The binder covers a patch of D,D-heptose 1,7-bisphosphate phosphatase made up of an exposed β-strand, the helix beside it and nearby loops. All structures and outcomes described here are computational predictions, not measurements.

Target sequence: MVILDRDGVINHDSEAYIRSPDEWEPIDGAIEAVASLSQGGIDVVVATNQAGVAKGIFNQATLDAIHCKLLNCVQARGGVIRRIYCCTHHPEAGCQCRKPQPGMLRAACGDFGVLPSETIFVGDSMRDLLAAEGAGCIPALVKTGNGVKTLATANIPAGTMVFDSLETFSGWYLSDFSAPRAR

Starting binder sequence: MSERERARARARARARERGGGANAPQVYEVYELADGTLDYFVYPADAPYDDALERRIERHIERRNRERQ

Predicted structure:
């Protein structure tokens, strides 16, 4: 299983939120990367913060339509996202699921019966890296979205892997991490 | 209904309880319909994964399959 952030990893991020399906646009090569992971026998799940719902910036039906577009794009390339974990709480709600809290990653690992220590979470922000560390997952940072800015900050978790994009991560994962071992 | 499948259902229920806190995240659980199209069912991650939820999911899938005939 691989866990992916949505914004800045799969699709282009926005400082003003992704507020409609039309504003949701895949990063070049990202849909192909998700499909390749899925076709390689890897369960792919998403863990995303979507506080725009609680803030009234867009409603649940709009969020569902964005996720439908994502799922359809991946299916059109022969892949499947198995689940989307979505925190729609206000940042001030004090929930355990909004990243940097590890709740969504813990739920995904428990639901799929996998060890967090063998599970990579791919994100573009410090919140993603801290959520991975808090869940005991392996943090991976992509340089898309906010990733270059995140990489420049002090105190990113030790052992964080760094990739140019989800596409380069997927190529590495399928050839180096998950490939059958002759050893 | 294998014991492995039941064990996974229990593990999922326990994981949801640990991750739930004051408010749980939403789960979009993705299913393949009979015609090969993908659909989804949304529920809170802290919902008990019991026979009632399983029946709701099954009825949803059956309804969606009928709608696409």
């Amino acid at each position: 299983m691989v866990i992916l952030d949505r914004d800045g990893v799969i699709n282009h991020d926005s400082e003003a939120y992704i507020r409609s399906p039309d504003e949701w646009e895949p990063i070049d090569g990202a849909i192909e990367a998700v499909a390749s992971l899925s076709q390689g026998g890897i369960d792919v799940v998403v863990a995303t913060n979507q506080a725009g719902v609680a803030k009234g910036i867009f409603n649940q039906a709009t969020l569902d339509a964005i996720h439908c577009k994502l799922l359809n794009c991946v299916q059109a390339r022969g892949g499947v996202i198995r689940r989307i974990y979505c925190c729609t709480h206000h940042p001030e709600a004090g929930c355990q699921c909004r990243k940097p809290q590890p709740g969504m990653l813990r739920a995904a690992c428990g639901d799929f019966g996998v060890l967090p220590s063998e599970t990579i979470f791919v994100g573009d922000s410090m919140r993603d890296l801290l959520a991975a560390e808090g869940a005991g997952c392996i943090p991976a940072l992509v340089k898309t979205g906010n990733g270059v800015k995140t990489l420049a900050t002090a105190n990113i978790p030790a052992g964080t892997m760094v990739f140019d994009s989800l596409e380069t991560f997927s190529g590495w994962y399928l050839s180096d991490f998950s490939a059958p071992r002759a050893r | 209904m294998s014991e492995r499948e039941r064990a996974r259902a229990r593990a999922r229920a326990r994981a949801r309880e640990r991750g739930g806190g004051a408010n749980a995240p939403q789960v979009y659980e993705v299913y393949e319909l009979a015609d090969g199209t993908l659909d989804y069912f949304v529920y809170p991650a802290d919902a008990p994964y019991d026979d009632a939820l399983e029946r709701r999911i099954e009825r949803h899938i059956e309804r969606r399959n009928r709608e696409r005939q």

The binder's first strand pairs with the target strand through backbone hydrogen bonds around target Ile84 and Cys86. The loop preceding it reaches target Cys97 and Met104, and the second strand meets the target helix at Gln75. Mutations always refer to the binder. Each candidate is built on and compared with the incumbent, the best design so far.

## Candidate 1

R16H changes a helix residue with no steady target contact. P25Q replaces the loop proline resting on target Cys97 and Met104, and L38K a second-strand leucine lying against target Gln75 and Val80. The candidate underperforms in silico and cannot be placed reliably on the target. Polar side chains at two nonpolar contacts may be responsible.

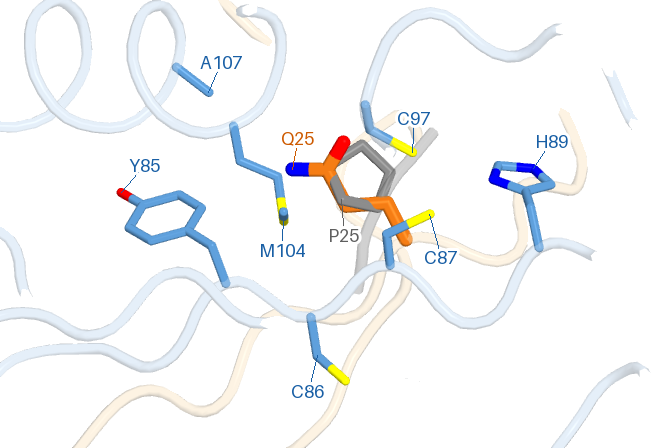
P25Q near target Cys97 and Met104, with the old side chain gray, the new one orange and target residues blue. Dashes in these pictures mark polar contacts in a single prediction; the discussion ignores those that don't recur across predictions.

## Candidate 2

A15E alters a helix position away from the interface. V30Y replaces a first-strand valine that touches target Leu71 and Arg82 and pairs with the Arg82 backbone. Together they are predicted to destabilize the complex, and no dependable binding mode emerges. Tyrosine may be too large for this site.

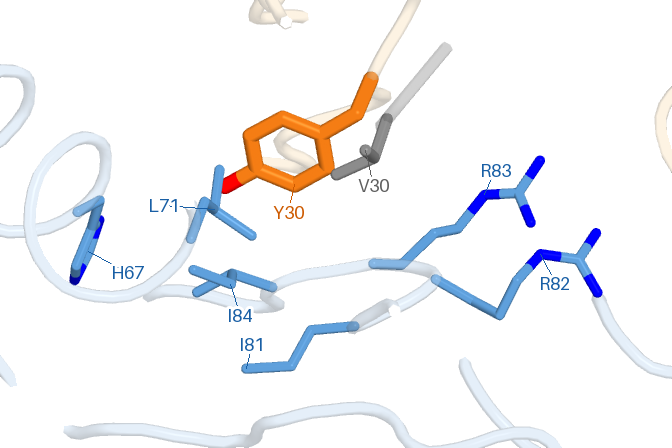
V30Y beside target Leu71 and Arg82.

## Candidate 3

R8G affects a helix residue that makes no lasting contact. Q26N shortens a first-strand glutamine that hydrogen-bonds to target Gln60 and pairs with the Cys86 backbone. This is a poorer predicted binder, with an uncertain placement. Asparagine might fall short of Gln60, or glycine might weaken the binder's helix.

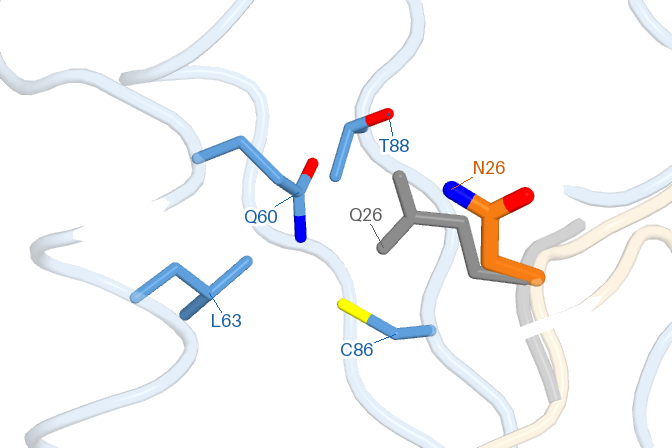
Q26N with target Gln60 and Cys86.

## Candidate 4

P25W replaces the loop contact with target Cys97 and Met104. In the first strand, V27W replaces a valine lying on target Arg83 and Tyr85, and V30D the one on Leu71 and Arg82. The set is expected to reduce affinity sharply, leaving no credible docked arrangement. Two bulky rings and a charge beside a leucine could each disrupt the fit.

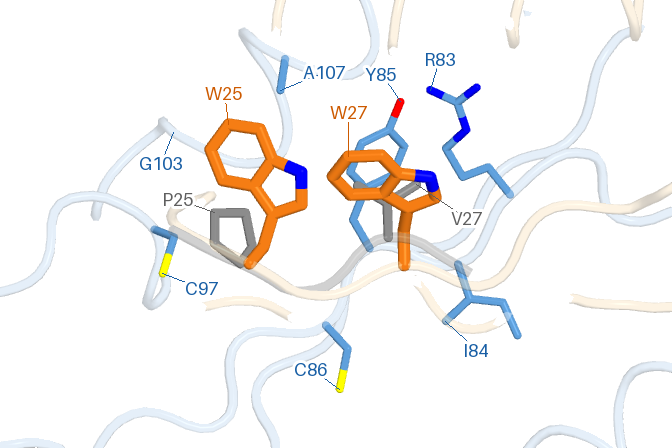
P25W and V27W near target Arg83, Tyr85 and Cys97.

## Candidate 5

E29D shortens the first-strand glutamate that forms a salt bridge with target Arg83. Y40H and Y43Q replace second-strand tyrosines, the former grazing target Asp64, Cys68 and Leu71, the latter Arg83. The candidate underperforms in silico. Its position on the target is unresolved, so the cause is unclear.

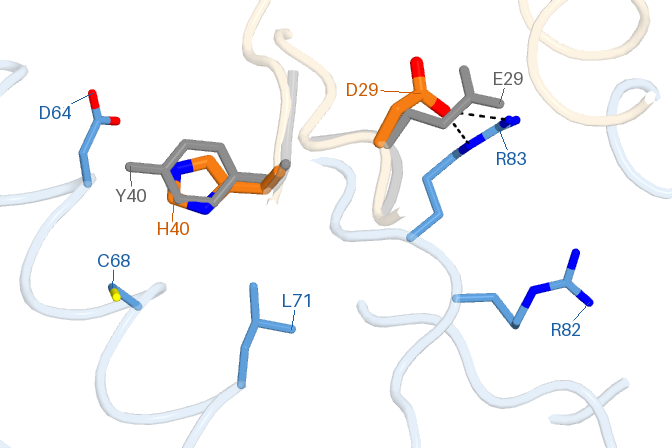
Y40H and E29D with target Asp64, Leu71 and Arg83.

## Candidate 6

Y28T replaces a first-strand tyrosine that hydrogen-bonds to target Gln60 and Asp64 and lies against Asp64, His67 and Ile84. Y40I changes the second-strand tyrosine at the edge of the target helix. Predicted affinity is essentially unchanged, and the starting design remains the incumbent.

Binder Thr28 keeps only its packing and backbone pairing with target Ile84, and binder Val30 loses its backbone bond to Arg82. New contacts may compensate: binder Ile40 meets target Asp64 and Cys68, Asn23 meets Cys95, and Gln26 hydrogen-bonds to Thr88.

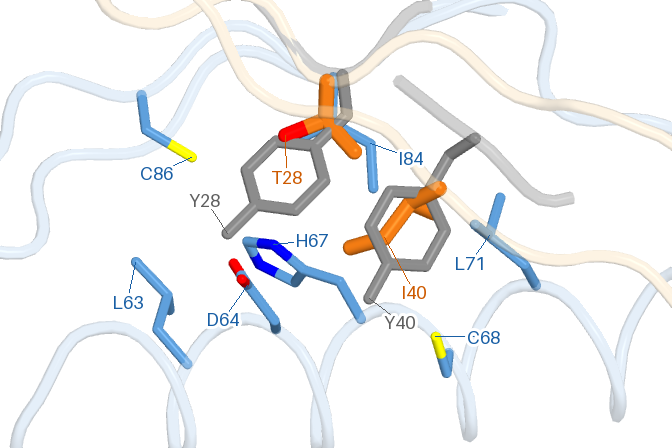
Y28T and Y40I among target Asp64, His67, Cys68 and Ile84.

## Candidate 7

A22E, N23H and P25A all fall in the loop. Binder Ala22 has no steady contact, Asn23 brushes target His89, Cys95 and Cys97, and Pro25 rests on Cys97 and Met104. The combination is predicted to stabilize the complex and becomes the incumbent.

Binder His23 now packs against target His89 and Cys95, Ala25 preserves the proline's contacts, and Glu22 stays free. The histidine ring and a less constrained backbone may seat the loop better, though their contributions cannot be separated.

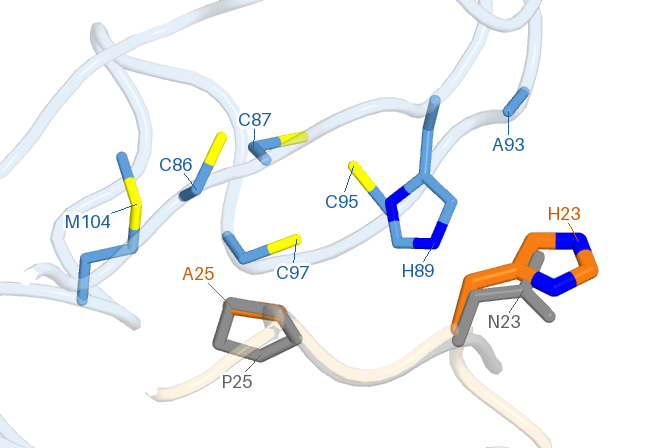
P25A and N23H with target His89, Cys95, Cys97 and Met104.

## Candidate 8

R12Y changes a helix residue clear of the target. V30I enlarges the first-strand valine touching target Leu71, Ile81 and Arg82, and L38M replaces the second-strand leucine on Gln75. The candidate performs on a par with the incumbent in silico and is not retained.

Binder Tyr12 remains free and Met38 stays on target Gln75. Ile30 keeps Leu71 and Arg82 but loses Ile81 and the backbone bond. Both interface sites appear to tolerate similar nonpolar side chains.

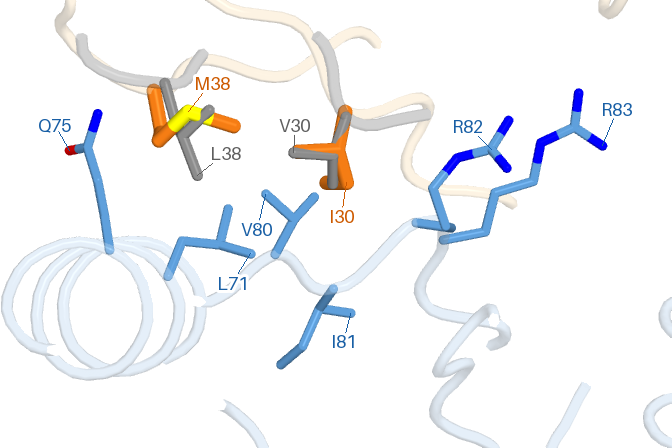
V30I and L38M near target Leu71, Gln75 and Arg82.

## Candidate 9

A24M and A25F enlarge two loop alanines, the first bonded through its backbone to target His89, the second lying on Cys97 and Met104. The result is a poorer predicted binder.

Binder Met24 keeps the backbone bond, while Phe25 extends its contacts to target Tyr85 and Ala107. The binder shifts, and its Leu38 gains contact with Val80 and a backbone bond to Gln75. The ring may be accommodated only by displacing the binder from a better position.

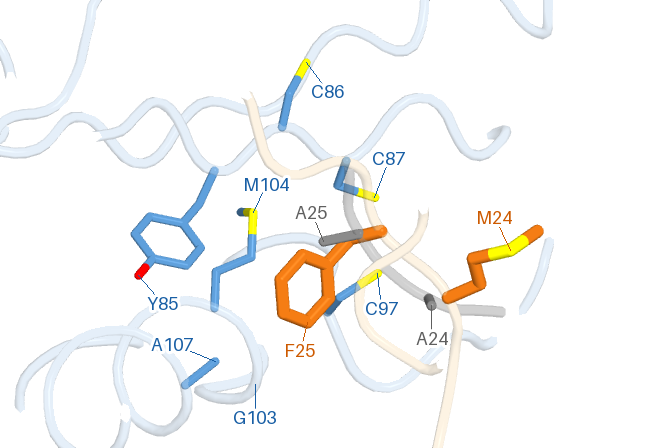
A25F and A24M by target Tyr85, Cys97, Met104 and Ala107.

## Candidate 10

E5F alters a helix position outside the interface, and H23M replaces the loop histidine on target His89 and Cys95. Neither a gain nor a loss of affinity is predicted, so the incumbent stands.

Binder Phe5 finds no steady partner, Met23 trades target His89 for Ala93 while keeping Cys95, and Tyr40 loses its packing on Asp64. Histidine seems replaceable here.

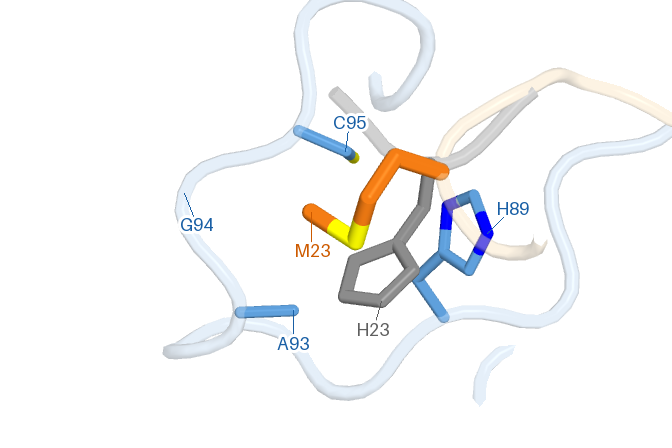
H23M with target His89, Ala93 and Cys95.

## Candidate 11

Y28H replaces the first-strand tyrosine, now hydrogen-bonded to target Gln60, Asp64 and His67. E29R reverses the charge facing target Arg83. The pair is predicted to destabilize the complex severely, and the binder has no trustworthy placement. Repulsion between arginines is plausible, and histidine may not span the tyrosine's partners.

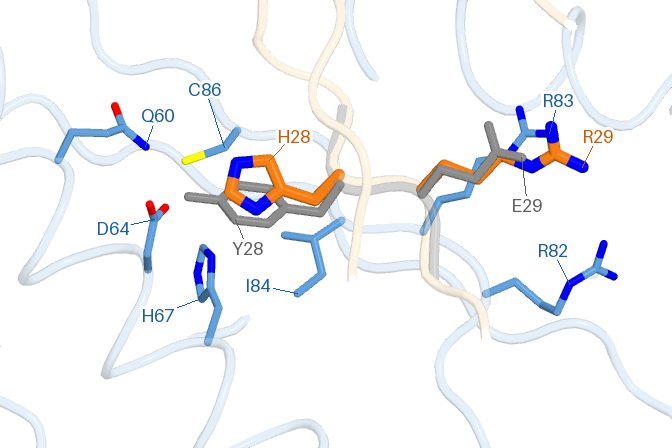
Y28H and E29R near target Gln60, Asp64, His67 and Arg83.

## Candidate 12

In the loop, E22R changes a free residue and A25L the alanine on target Cys97 and Met104. In the strands, E29L removes the salt bridge to target Arg83, and Y40G the tyrosine on Asp64 and Leu71. A large loss of affinity is expected, with no well-defined complex. Leucine may crowd the loop site and glycine may loosen the binder's sheet, but no mutation can be singled out.

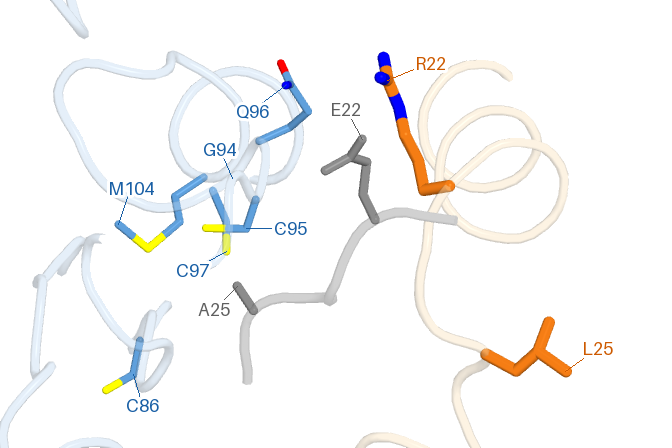
A25L and E22R, laid onto the earlier design's pose, near target Cys95, Cys97 and Met104.

## Candidate 13

E22T changes the free loop glutamate, A24Y the alanine whose backbone bonds to target His89, and Y40V the second-strand tyrosine on Asp64 and Leu71. Predicted stability stays about level, and the incumbent is kept.

Binder Thr22 is free, Tyr24 only skims target His89 and Cys97, and Val40 skims Leu71. These losses may be offset as binder Glu29 packs on Arg83 and Glu32 touches Val80 and hydrogen-bonds to Gln75.

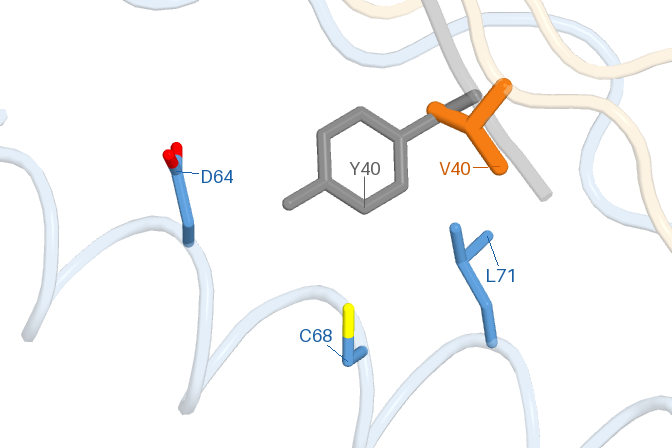
Y40V facing target Asp64, Cys68 and Leu71.

## Candidate 14

V30P replaces the first-strand valine that touches target Leu71, Ile81 and Arg82 and pairs with the Arg82 backbone. Y40A truncates the second-strand tyrosine on Asp64 and Leu71. This candidate outperforms the incumbent in silico and succeeds it.

Binder Pro30, lacking an amide hydrogen, gives up the backbone bond but still packs on target Leu71 and Arg82. Ala40 makes only glancing contact with Cys68 and Leu71. Binder Tyr28 gains target Cys86, and the Leu38 backbone bonds to Asn72, suggesting that the compact pair lets the sheet settle more snugly.

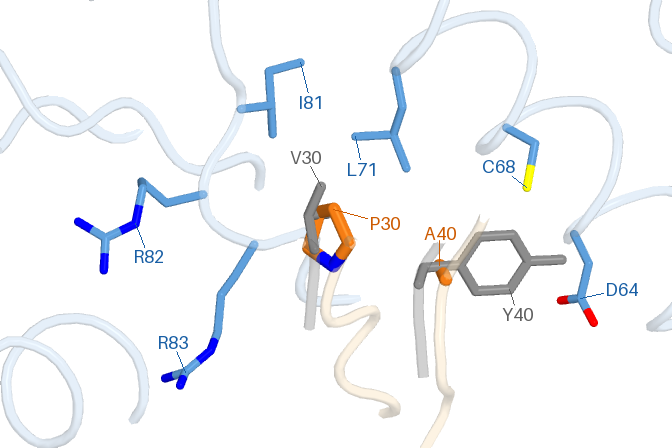
V30P and Y40A with target Cys68, Leu71 and Arg82.

## Candidate 15

A24V and A25S change loop alanines, one brushing target His89 and Cys97, the other on Cys97 and Met104. E29Y replaces the first-strand partner of target Arg83, and D39Y a second-strand aspartate grazing Cys68 and Leu71. The candidate is a much poorer predicted binder.

Binder Ser25 leaves the nonpolar site to hydrogen-bond with target Thr88 and the Cys86 backbone, while Val24 only skims that site. Binder Tyr29 packs on target Arg83, Tyr39 on Cys68 and Tyr28 on Leu63. The added contacts perhaps fail to repay the rearranged loop.

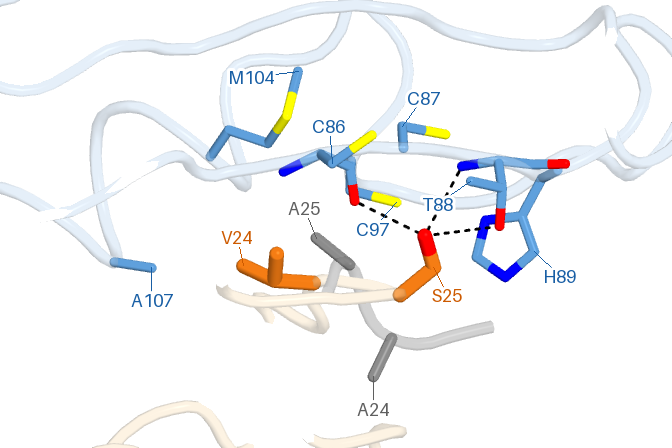
A25S and A24V near target Cys86, Thr88, Cys97 and Met104.

## Candidate 16

R18S changes a helix residue with no steady contact, and E29L removes the first-strand salt bridge to target Arg83. In the second strand, L38I replaces the leucine on target Leu71 and Gln75, and V42R a valine just reaching Asp64. The mutations are expected to enhance affinity, and all pass into the new incumbent.

Binder Arg42 forms a salt bridge with target Asp64 and lies against Gln60. Ile38 adds packing on Asn72, Leu29 rests on Arg83, and Ser18 is free. The new charge pair and fuller helix contact probably help. Glutamate at binder position 29 proves dispensable here, so E29L alone is unlikely to explain candidate 12.

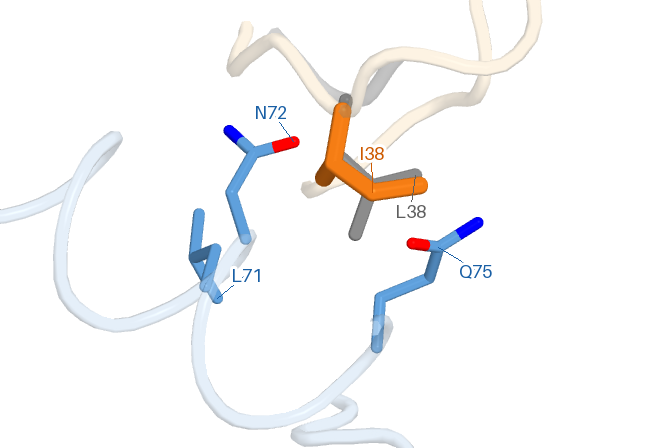
L38I against target Leu71, Asn72 and Gln75.

## Candidate 17

A24S replaces the loop alanine that grazes target His89 and Cys97, and A25Y its neighbor on Cys97 and Met104. They are predicted to destabilize the complex.

Binder Ser24 only brushes target His89, Tyr25 spreads onto Tyr85 and Ala107, and Arg42 gains packing on Asp64. As with phenylalanine, broader contact accompanies a poorer prediction, suggesting that a ring fits this site badly.

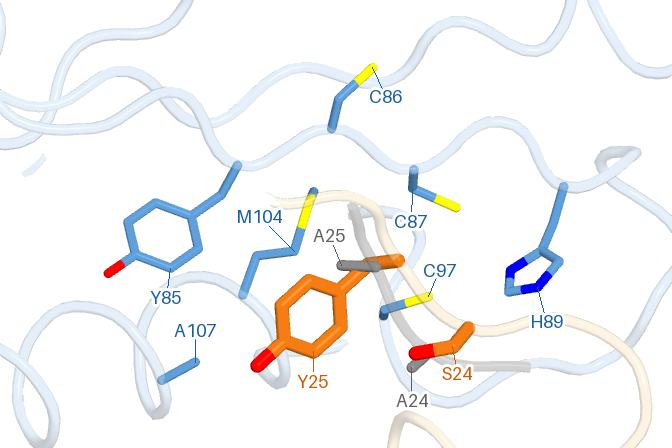
A25Y and A24S beside target Tyr85, His89, Cys97 and Met104.

## Candidate 18

H23L changes the loop histidine, now only lightly touching target His89, Cys95 and Cys97. Y28M replaces the first-strand tyrosine hydrogen-bonded to target Gln60 and Asp64, and R42H the second-strand arginine paired with Asp64. The candidate underperforms in silico.

Binder Leu23 packs on target Cys95. Met28 lies on His67, Leu71 and Ile84 without the tyrosine's side-chain hydrogen bonds, and His42 reduces the salt bridge to a hydrogen bond. Binder Gln26 and Ile38 lose their bonds to target Gln60 and Asn72. New bonds from binder Glu32 to Gln75, and from Tyr43 to Arg83 and Asp111, apparently cannot replace this polar network.

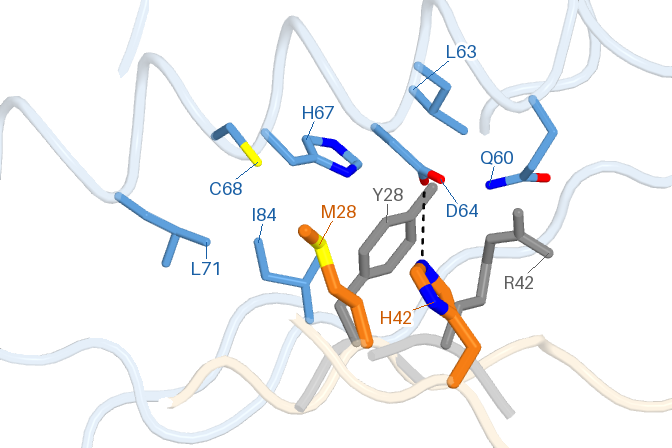
Y28M and R42H with target Gln60, Asp64 and His67.

## Final design and target preferences

The best design is candidate 16, a far better predicted binder than the start, with a confidently modelled interface. It carries R18S, A22E, N23H, P25A, E29L, V30P, L38I, Y40A and V42R.

Final binder sequence: MSERERARARARARARESGGGEHAAQVYLPYELADGTIDAFRYPADAPYDDALERRIERHIERRNRERQ

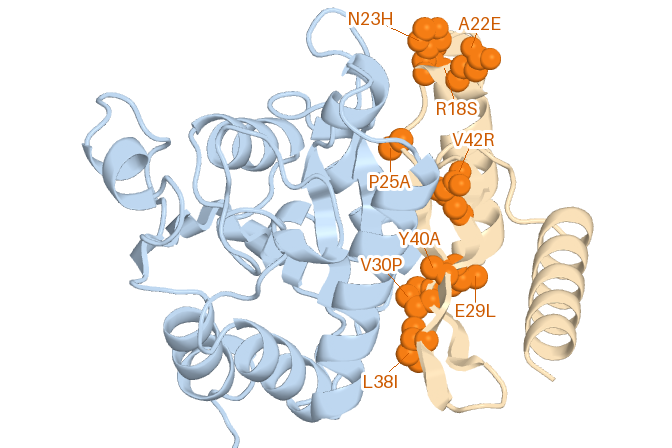
The final complex, with the target pale blue, the binder pale orange and side chains that differ from the start as orange spheres.

No mutation was tested alone, so the preferences are inferred. The predictions favor backbone pairing of binder Gln26 and Tyr28 with target Cys86 and Ile84, supported by backbone bonds from binder Glu22, Gly36 and Ile38 to target His89, Gln75 and Asn72. Target Gln60 and Asp64 suit long polar partners: binder Gln26, Tyr28 and the positively charged Arg42, although threonine at 28 is tolerated alongside Ile40.

Elsewhere the predictions favor small or aliphatic side chains: alanine at 25 on target Cys97 and Met104, valine at 27 on Tyr85, leucine at 29 on Arg83, proline at 30 on Leu71 and Arg82, isoleucine at 38 along the helix, and alanine at 40. They argue against bulky or polar residues at 25, aromatic or charged residues at 30, positive charge at 29 or 38, and glycine at 40.